The target is immunity protein 8 of a polymorphic toxin system from Thermomonosporaceae: MNEAVLIEVTVLWAEHLGAPWPEELYRVDDRDGDVVEIDGAMAGCISTYVQDRGVLDAKRSRILQACARDLQKILPHLHGEGAQYIRRLIRMAELIGRPEDAVTSSS

The starting binder is a nanobody: QLQLVESGGGLVQAGGSMRLSCAASGTDDIFWFGWHRQAPGKQRELVAKIVLGVPAYDDSVKGRFTISRDNTKNTVYLQMNSLKVEDTAVYYCAAFVFEEPDKAYWGQGTQVTVSS

Co-folded model of the target and the binder:
Amino acid sequence: MNEAVLIEVTVLWAEHLGAPWPEELYRVDDRDGDVVEIDGAMAGCISTYVQDRGVLDAKRSRILQACARDLQKILPHLHGEGAQYIRRLIRMAELIGRPEDAVTSSS
Amino acid sequence: QLQLVESGGGLVQAGGSMRLSCAASGTDDIFWFGWHRQAPGKQRELVAKIVLGVPAYDDSVKGRFTISRDNTKNTVYLQMNSLKVEDTAVYYCAAFVFEEPDKAYWGQGTQVTVSS
Repeated sequence: MNEAVLIEVTVLWAEHLGAPWPEELYRVDDRDGDVVEIDGAMAGCISTYVQDRGVLDAKRSRILQACARDLQKILPHLHGEGAQYIRRLIRMAELIGRPEDAVTSSS
Repeated sequence: QLQLVESGGGLVQAGGSMRLSCAASGTDDIFWFGWHRQAPGKQRELVAKIVLGVPAYDDSVKGRFTISRDNTKNTVYLQMNSLKVEDTAVYYCAAFVFEEPDKAYWGQGTQVTVSS
């Protein structure tokens, strides 16, 4: 079990739930997807990961990573609080998607 | 499966108040409710959301609108005060459920018209 990753995601998730909706994000054009719907889908995946203590099924993992890729396309157009909000979602997706064995197996 | 029915829209004068309701029916656990609006010729935009009991608002409505949820009725509300003509739009309820996080469920919308 990767307890350090679970703790970091849990802290970031609590910070995310308490964060106000940044002004920048509600003016986003629909060119790279609906940021509100991406936020909702990622919230479902991340909250499941936290609730299940660091376990996420393959379906939700794929959804989470696809959402993160969409956010990475949006991020260059954002500044300030909007960018921070989006980076936090991307960071949580990266932590959850990190292969548990990849670093350990190499060493 | 999950169905969302909005009610409470209509005509109101500027400065007035209105309360929208969105009743959810079905068997799913809803973790995310949101109110969106779409004015003619504009893109749909988030007005307010409530996620795991935590509300968040678009800045244009902060202090005037309040989102709330009654878990015993599986219903989300939008209390709209100090209404302005620019609040005129079709208001949509949306929800996400834990079992299908990549699928947003949408209501059919309710018209809100604010006259001067």

The site is mostly helical. The binder's CDR1 covers target Val36, Gly40, Ala43 and Gly44, its CDR2 meets target Trp13, Leu17 and Trp21, and its CDR3 reaches from target Glu37 to Arg60 and Ile63. Numbering is sequential along each chain and follows no antibody scheme.

All structures and binding changes here are computed predictions, not experimental observations. Each mutant is made from, and compared with, the reference, meaning the best design so far.

## Positions 31 and 104

What does Phe31Asp/Ala104Ser do to the starting design? Predicted affinity stays about the same, so the reference stands. Binder Phe31 lay against target Ala43 and Gly44, whereas aspartate finds no lasting partner. Meanwhile binder Ser104 hydrogen-bonds to target Glu37, and binder Phe98 settles against target Gly44 and Ser47. Gains may offset losses, but the two mutations cannot be judged separately.

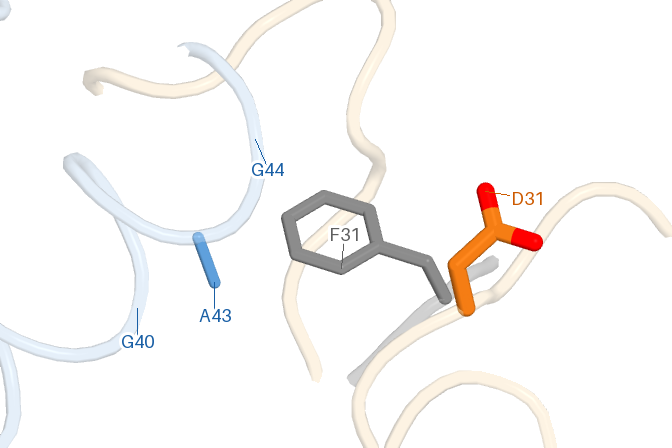
Phe31Asp beside target Gly40, Ala43 and Gly44, with the old side chain gray, the new one orange and target residues blue. Here and below, any dashes link polar atoms that lie close in one sampled model; the text follows the consensus of the predictions, so the two can differ.

## Isoleucine at 51

Does the extra carbon of Val51Ile help? No, the mutant is predicted to bind more weakly. Isoleucine keeps valine's contact with target Leu17 and adds target Trp13, but binder Leu52 loses that tryptophan and binder Leu46 loses target Val36. The new contact may come at the expense of existing packing.

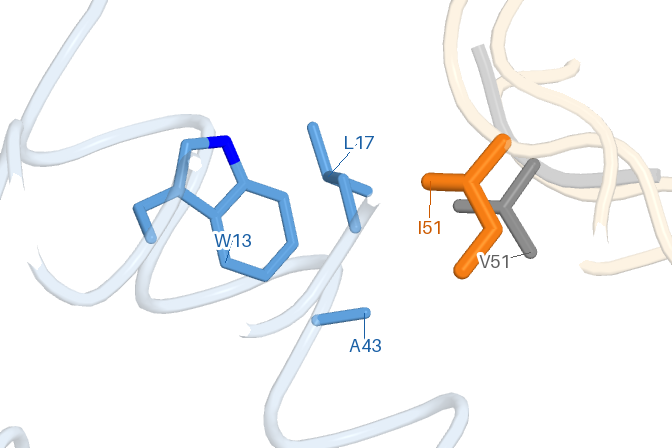
Val51Ile with target Trp13, Leu17 and Ala43.

## Positions 51 and 54

How does Val51Leu/Val54Phe fare? It comes out ahead in the prediction and becomes the reference. Both positions still touch target Leu17, and binder Leu51 also reaches target Ala43, although binder Lys49 and Leu52 lose their packing against target Trp21 and Trp13, respectively. The larger pair plausibly covers this hydrophobic patch better, but neither mutation can take the credit alone.

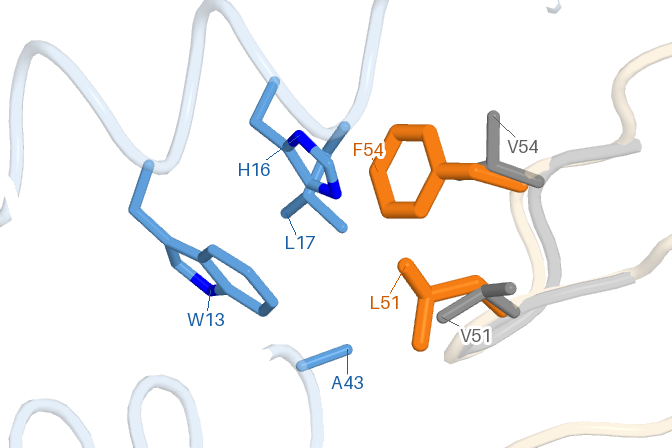
Val51Leu/Val54Phe with target Trp13, His16, Leu17 and Ala43.

## Serine at 31

What happens when Phe31Ser removes a ring from CDR1? The modelled interaction gets weaker. In the reference, phenylalanine spreads over target Gly40, Ala43 and Gly44, while serine only grazes the last of these. Glycine and alanine leave a flat stretch of helix exposed, and serine is probably too short to cover it.

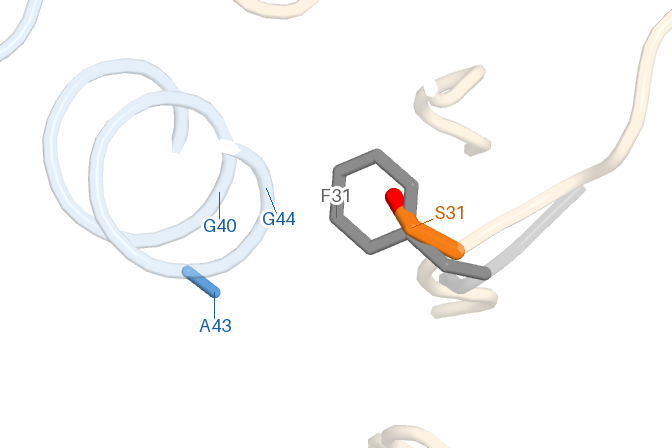
Phe31Ser with target Gly40, Ala43 and Gly44.

## Serine at 56

Does adding a hydroxyl through Ala56Ser matter? It is predicted to be harmless but brings no gain, so alanine stays. Light contact with target Ala19 and Trp21 gives way to a hydrogen bond with the backbone of target Ala19. Such a bond may merely replace those both partners made with water.

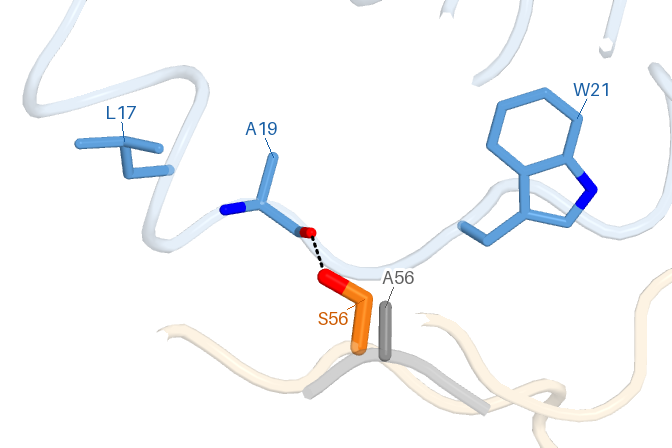
Ala56Ser with target Leu17, Ala19 and Trp21.

## Polar groups in CDR2

What is the effect of Leu51Gln/Phe54Tyr? Predicted affinity falls sharply. Both new side chains still lie against target Leu17, but binder position 51 no longer reaches target Ala43. Polar groups are costly to strip of water, and a hydrophobic patch probably offers little in return. How the two mutations share the loss is unresolved.

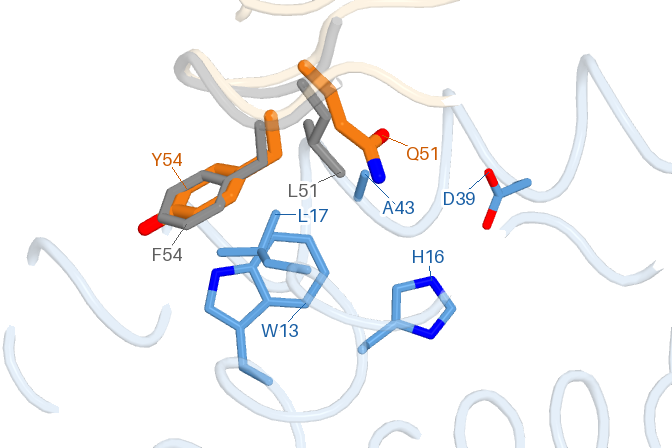
Leu51Gln/Phe54Tyr with target Trp13, His16, Leu17, Asp39 and Ala43.

## Tyrosine at 31

How does the interface respond to Phe31Tyr? This mutant is predicted to bind more tightly and is the new reference. The ring still covers target Gly40, Ala43 and Gly44, and tyrosine adds a hydrogen bond to the backbone of target Gly40. The likely advantage is that a polar contact is gained with no packing given up.

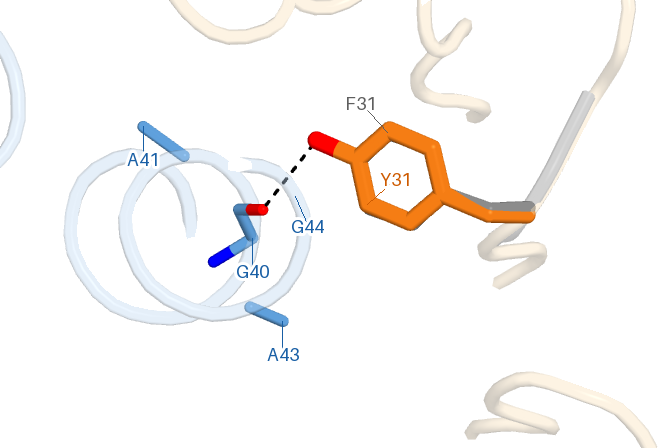
Phe31Tyr with target Gly40, Ala41, Ala43 and Gly44.

## Glutamine at 98

Can an amide replace a ring, as in Phe98Gln? The prediction is essentially level, and the mutation is not kept. The hydrogen bond to target Arg60 involves the backbone and survives the swap. Glutamine adds one to target Thr48, and binder Trp32 and Leu46 gain others to target Asp39 and Tyr26, respectively. More hydrogen bonds need not mean higher predicted affinity.

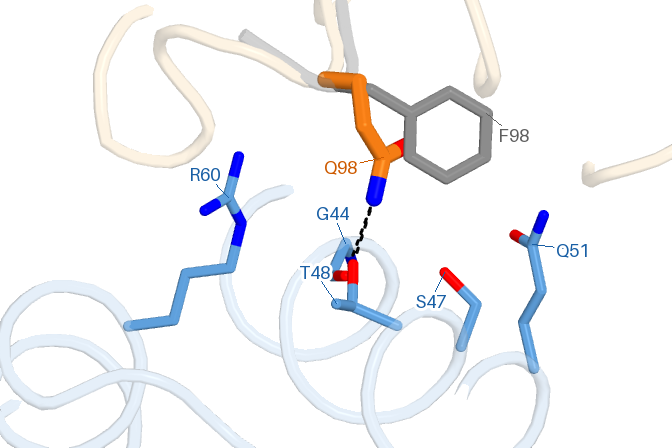
Phe98Gln with target Gly44, Ser47, Thr48, Gln51 and Arg60.

## Valine at 52

What follows from shortening a side chain with Leu52Val? The mutant comes out behind in the prediction. Leucine and valine both only brush target Trp13 and Ser47, so the contacts do not explain the loss.

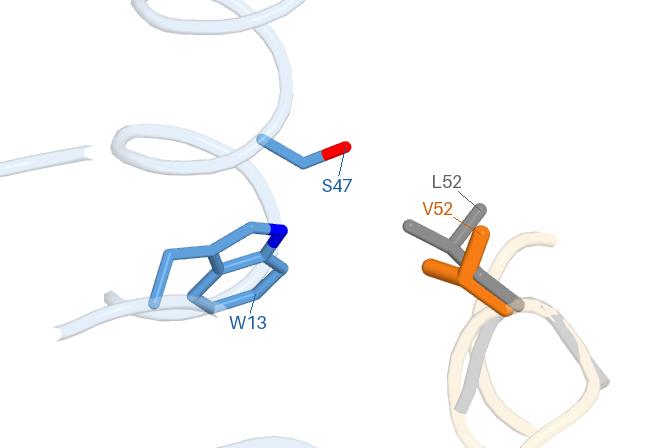
Leu52Val with target Trp13 and Ser47.

## Arginine at 51

How is the positive charge of Leu51Arg received? The mutation is predicted to be very harmful. Leucine nestled against target Leu17 and Ala43, but the arginine mutant cannot be placed reliably on the target, leaving its contacts unknown. A long, charged side chain is presumably a poor match for those nonpolar neighbors.

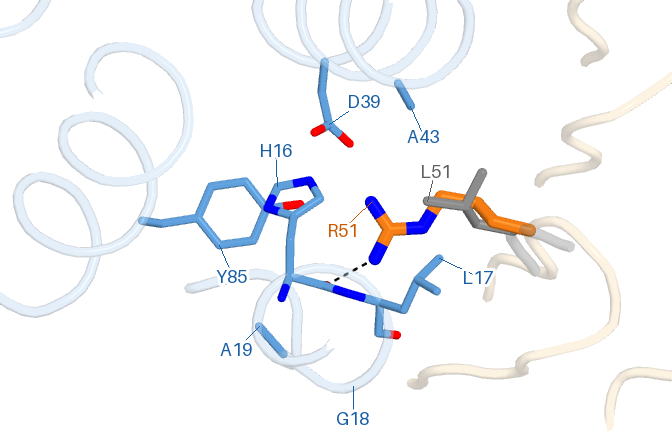
Leu51Arg with target residues including His16, Leu17, Asp39, Ala43 and Tyr85.

## Positions 51 and 52

Where does Leu51Phe/Leu52Arg land? It is predicted to bind far more weakly. Binder Phe51 touches target Trp13 as well as Leu17 and Ala43, but binder Arg52 has no stable partner, and binder Tyr31 loses target Ala43. The new ring may crowd the tyrosine, the arginine may be unwelcome, or both.

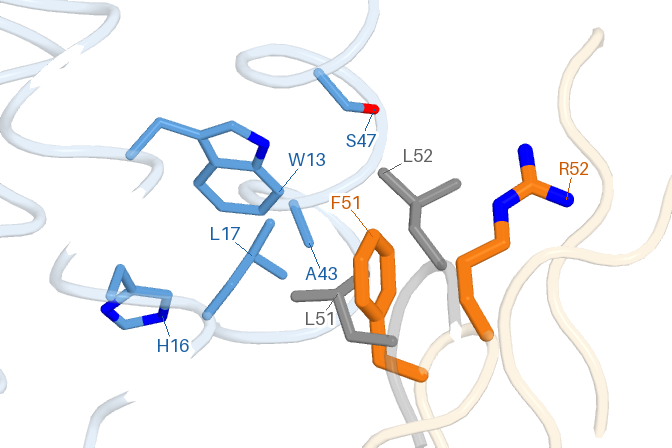
Leu51Phe/Leu52Arg with target Trp13, His16, Leu17, Ala43 and Ser47.

## Tryptophan at 98

Does the larger ring of Phe98Trp make a difference? Predicted affinity hardly moves, and phenylalanine stays. Tryptophan retains the backbone hydrogen bond to target Arg60 and adds packing against target Ser47. With glutamine also tolerated, side-chain identity appears to count for little here.

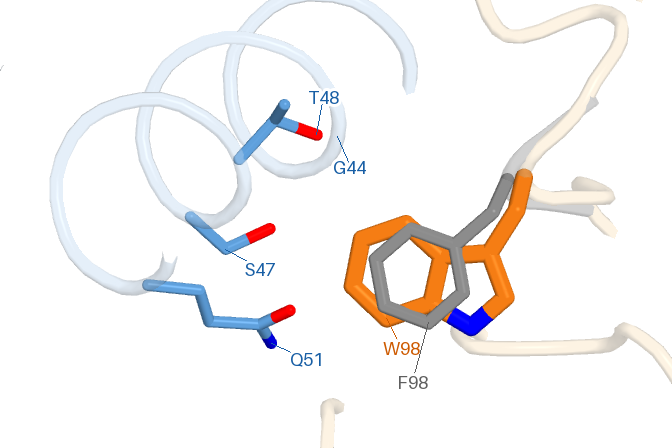
Phe98Trp with target Gly44, Ser47, Thr48 and Gln51.

## Glutamine at 96

What about Phe96Gln, nearby in the same loop? The modelled interaction gets much weaker. Phenylalanine rested on target Glu37, Gly40 and Ala41, and without it no trustworthy arrangement of the complex emerges. The ring probably anchors CDR3 on this shallow helical surface in a way that a flexible, polar side chain cannot.

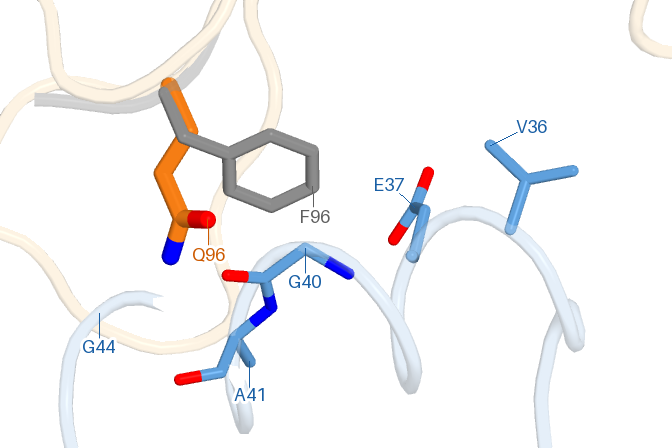
Phe96Gln overlaid on the reference's pose, with target Val36, Glu37, Gly40, Ala41 and Gly44.

## Glutamine at 32

And what does Trp32Gln do in CDR1? It leaves predicted binding about where it was and is not carried forward. Tryptophan leaned on target Val36 and Gly40, while glutamine only skims target Gly40 and Ala43, and binder Phe96 loses target Ala41. The contacts do not show why losing this packing costs so little.

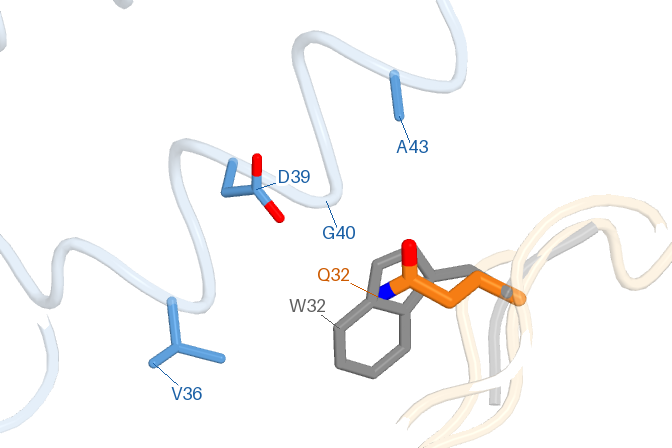
Trp32Gln with target Val36, Asp39, Gly40 and Ala43.

## Proline at 102

What comes of restricting CDR3 with Asp102Pro? The mutant comes out far behind in the prediction. Proline keeps aspartate's contact with target Ile63 and adds target Ala41, which binder Phe96 loses. Binder Phe98 trades its backbone hydrogen bond to target Arg60 for packing, and binder Glu100 meets target Lys59. Because proline constrains the backbone, it may bend the loop into a less favorable shape.

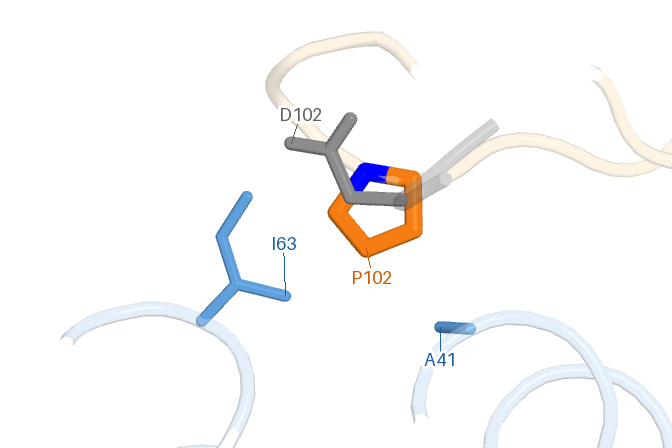
Asp102Pro with target Ala41 and Ile63.

## Phenylalanine at 57

Does removing a hydroxyl by Tyr57Phe change anything? The modelled interaction is about as strong as before, and the reference stands. Either ring makes only glancing contact with target Trp21, suggesting that the hydroxyl has little role at the interface.

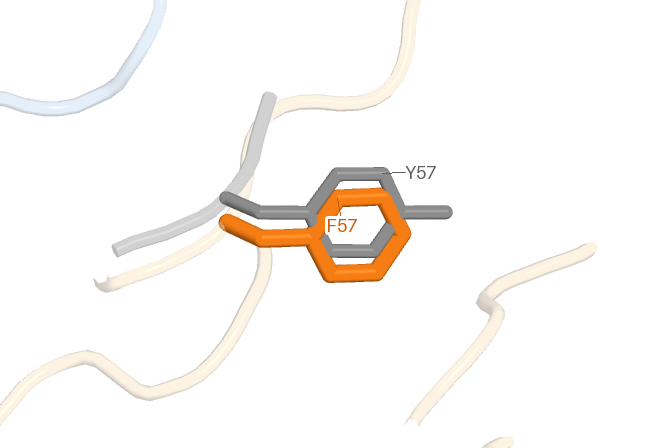
Tyr57Phe, with no target residue close enough to be drawn.

## Tyrosine at 52

How does Leu52Tyr compare with the reference? Predicted affinity falls. Where leucine scarcely met target Trp13 and Ser47, tyrosine packs against both and hydrogen-bonds to the serine, yet binder Tyr31 loses its packing on target Gly40. That disturbance may outweigh the gains. Since the smaller valine also fell behind, leucine's particular shape may suit this position.

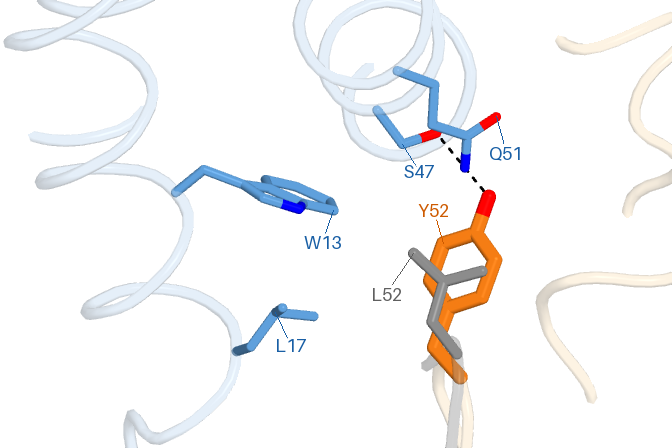
Leu52Tyr with target Trp13, Leu17, Ser47 and Gln51.

## Leucine at 104

What does the added bulk of Ala104Leu bring? The mutation is predicted to be helpful, and this mutant becomes the reference. Like alanine, leucine sits against target Glu37, perhaps covering more of the glutamate's nonpolar stem. Elsewhere, binder Leu46 gains target Tyr26, while binder Trp32 loses target Gly40 and binder His36 loses target Val36. These mixed shifts leave the cause uncertain.

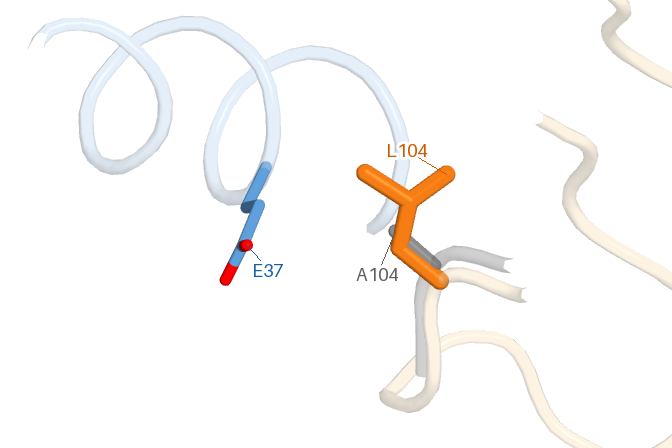
Ala104Leu with target Glu37.

## Tryptophan at 56

Is a large ring useful in Ala56Trp? No, this mutant is predicted to bind more weakly. Alanine hardly reached target Trp21, whereas tryptophan presses against target Trp21 and Tyr26. However, binder Leu46 loses target Tyr26, and binder Lys49 loses its hydrogen bond to target Tyr85. The ring seems to displace contacts worth more than those it makes.

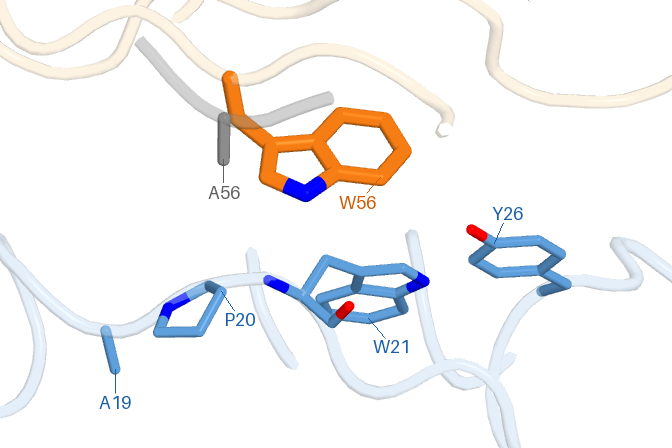
Ala56Trp with target Ala19, Pro20, Trp21 and Tyr26.

## What this target wants

The best design carries Phe31Tyr/Val51Leu/Val54Phe/Ala104Leu and is predicted to bind far more tightly than the start, with a confidently modelled interface: QLQLVESGGGLVQAGGSMRLSCAASGTDDIYWFGWHRQAPGKQRELVAKILLGFPAYDDSVKGRFTISRDNTKNTVYLQMNSLKVEDTAVYYCAAFVFEEPDKLYWGQGTQVTVSS

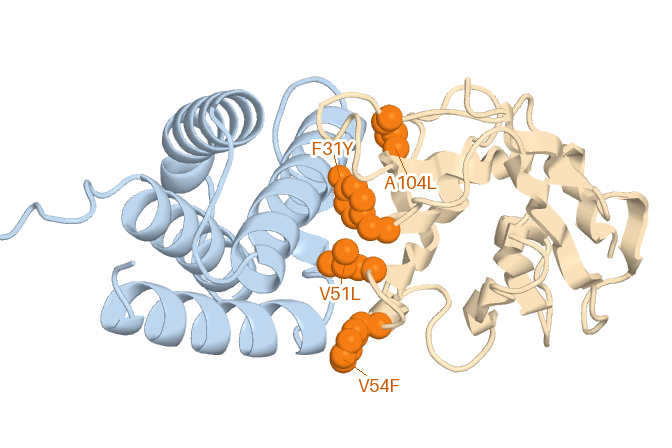
The final complex, with the target pale blue, the binder pale orange and side chains that differ from the start as orange spheres.

The predictions favor aromatic rings over the small residues of the target's helix. Binder Phe96 covers target Glu37, Gly40 and Ala41, while binder Tyr31 covers target Gly40, Ala43 and Gly44 and bonds to the backbone. Around target Leu17 they favor the hydrophobic pair of binder Leu51 and Phe54, with leucine retained at binder position 52. Leucine is also preferred at binder position 104, against target Glu37. Binder Lys49 supplies a salt bridge to target Asp39 and a hydrogen bond to target Tyr85, though no mutant tests its importance.

The predictions argue against charge at binder position 51, polar replacements for the 51 and 54 pair, serine at 31, glutamine at 96, a bulky ring at 56 and proline at 102. Binder positions 32, 57 and 98 tolerate the substitutions tried, without benefit. Above all, a new contact should be weighed against what it displaces, since several mutants that touch more of the target at the mutated position still lose predicted affinity.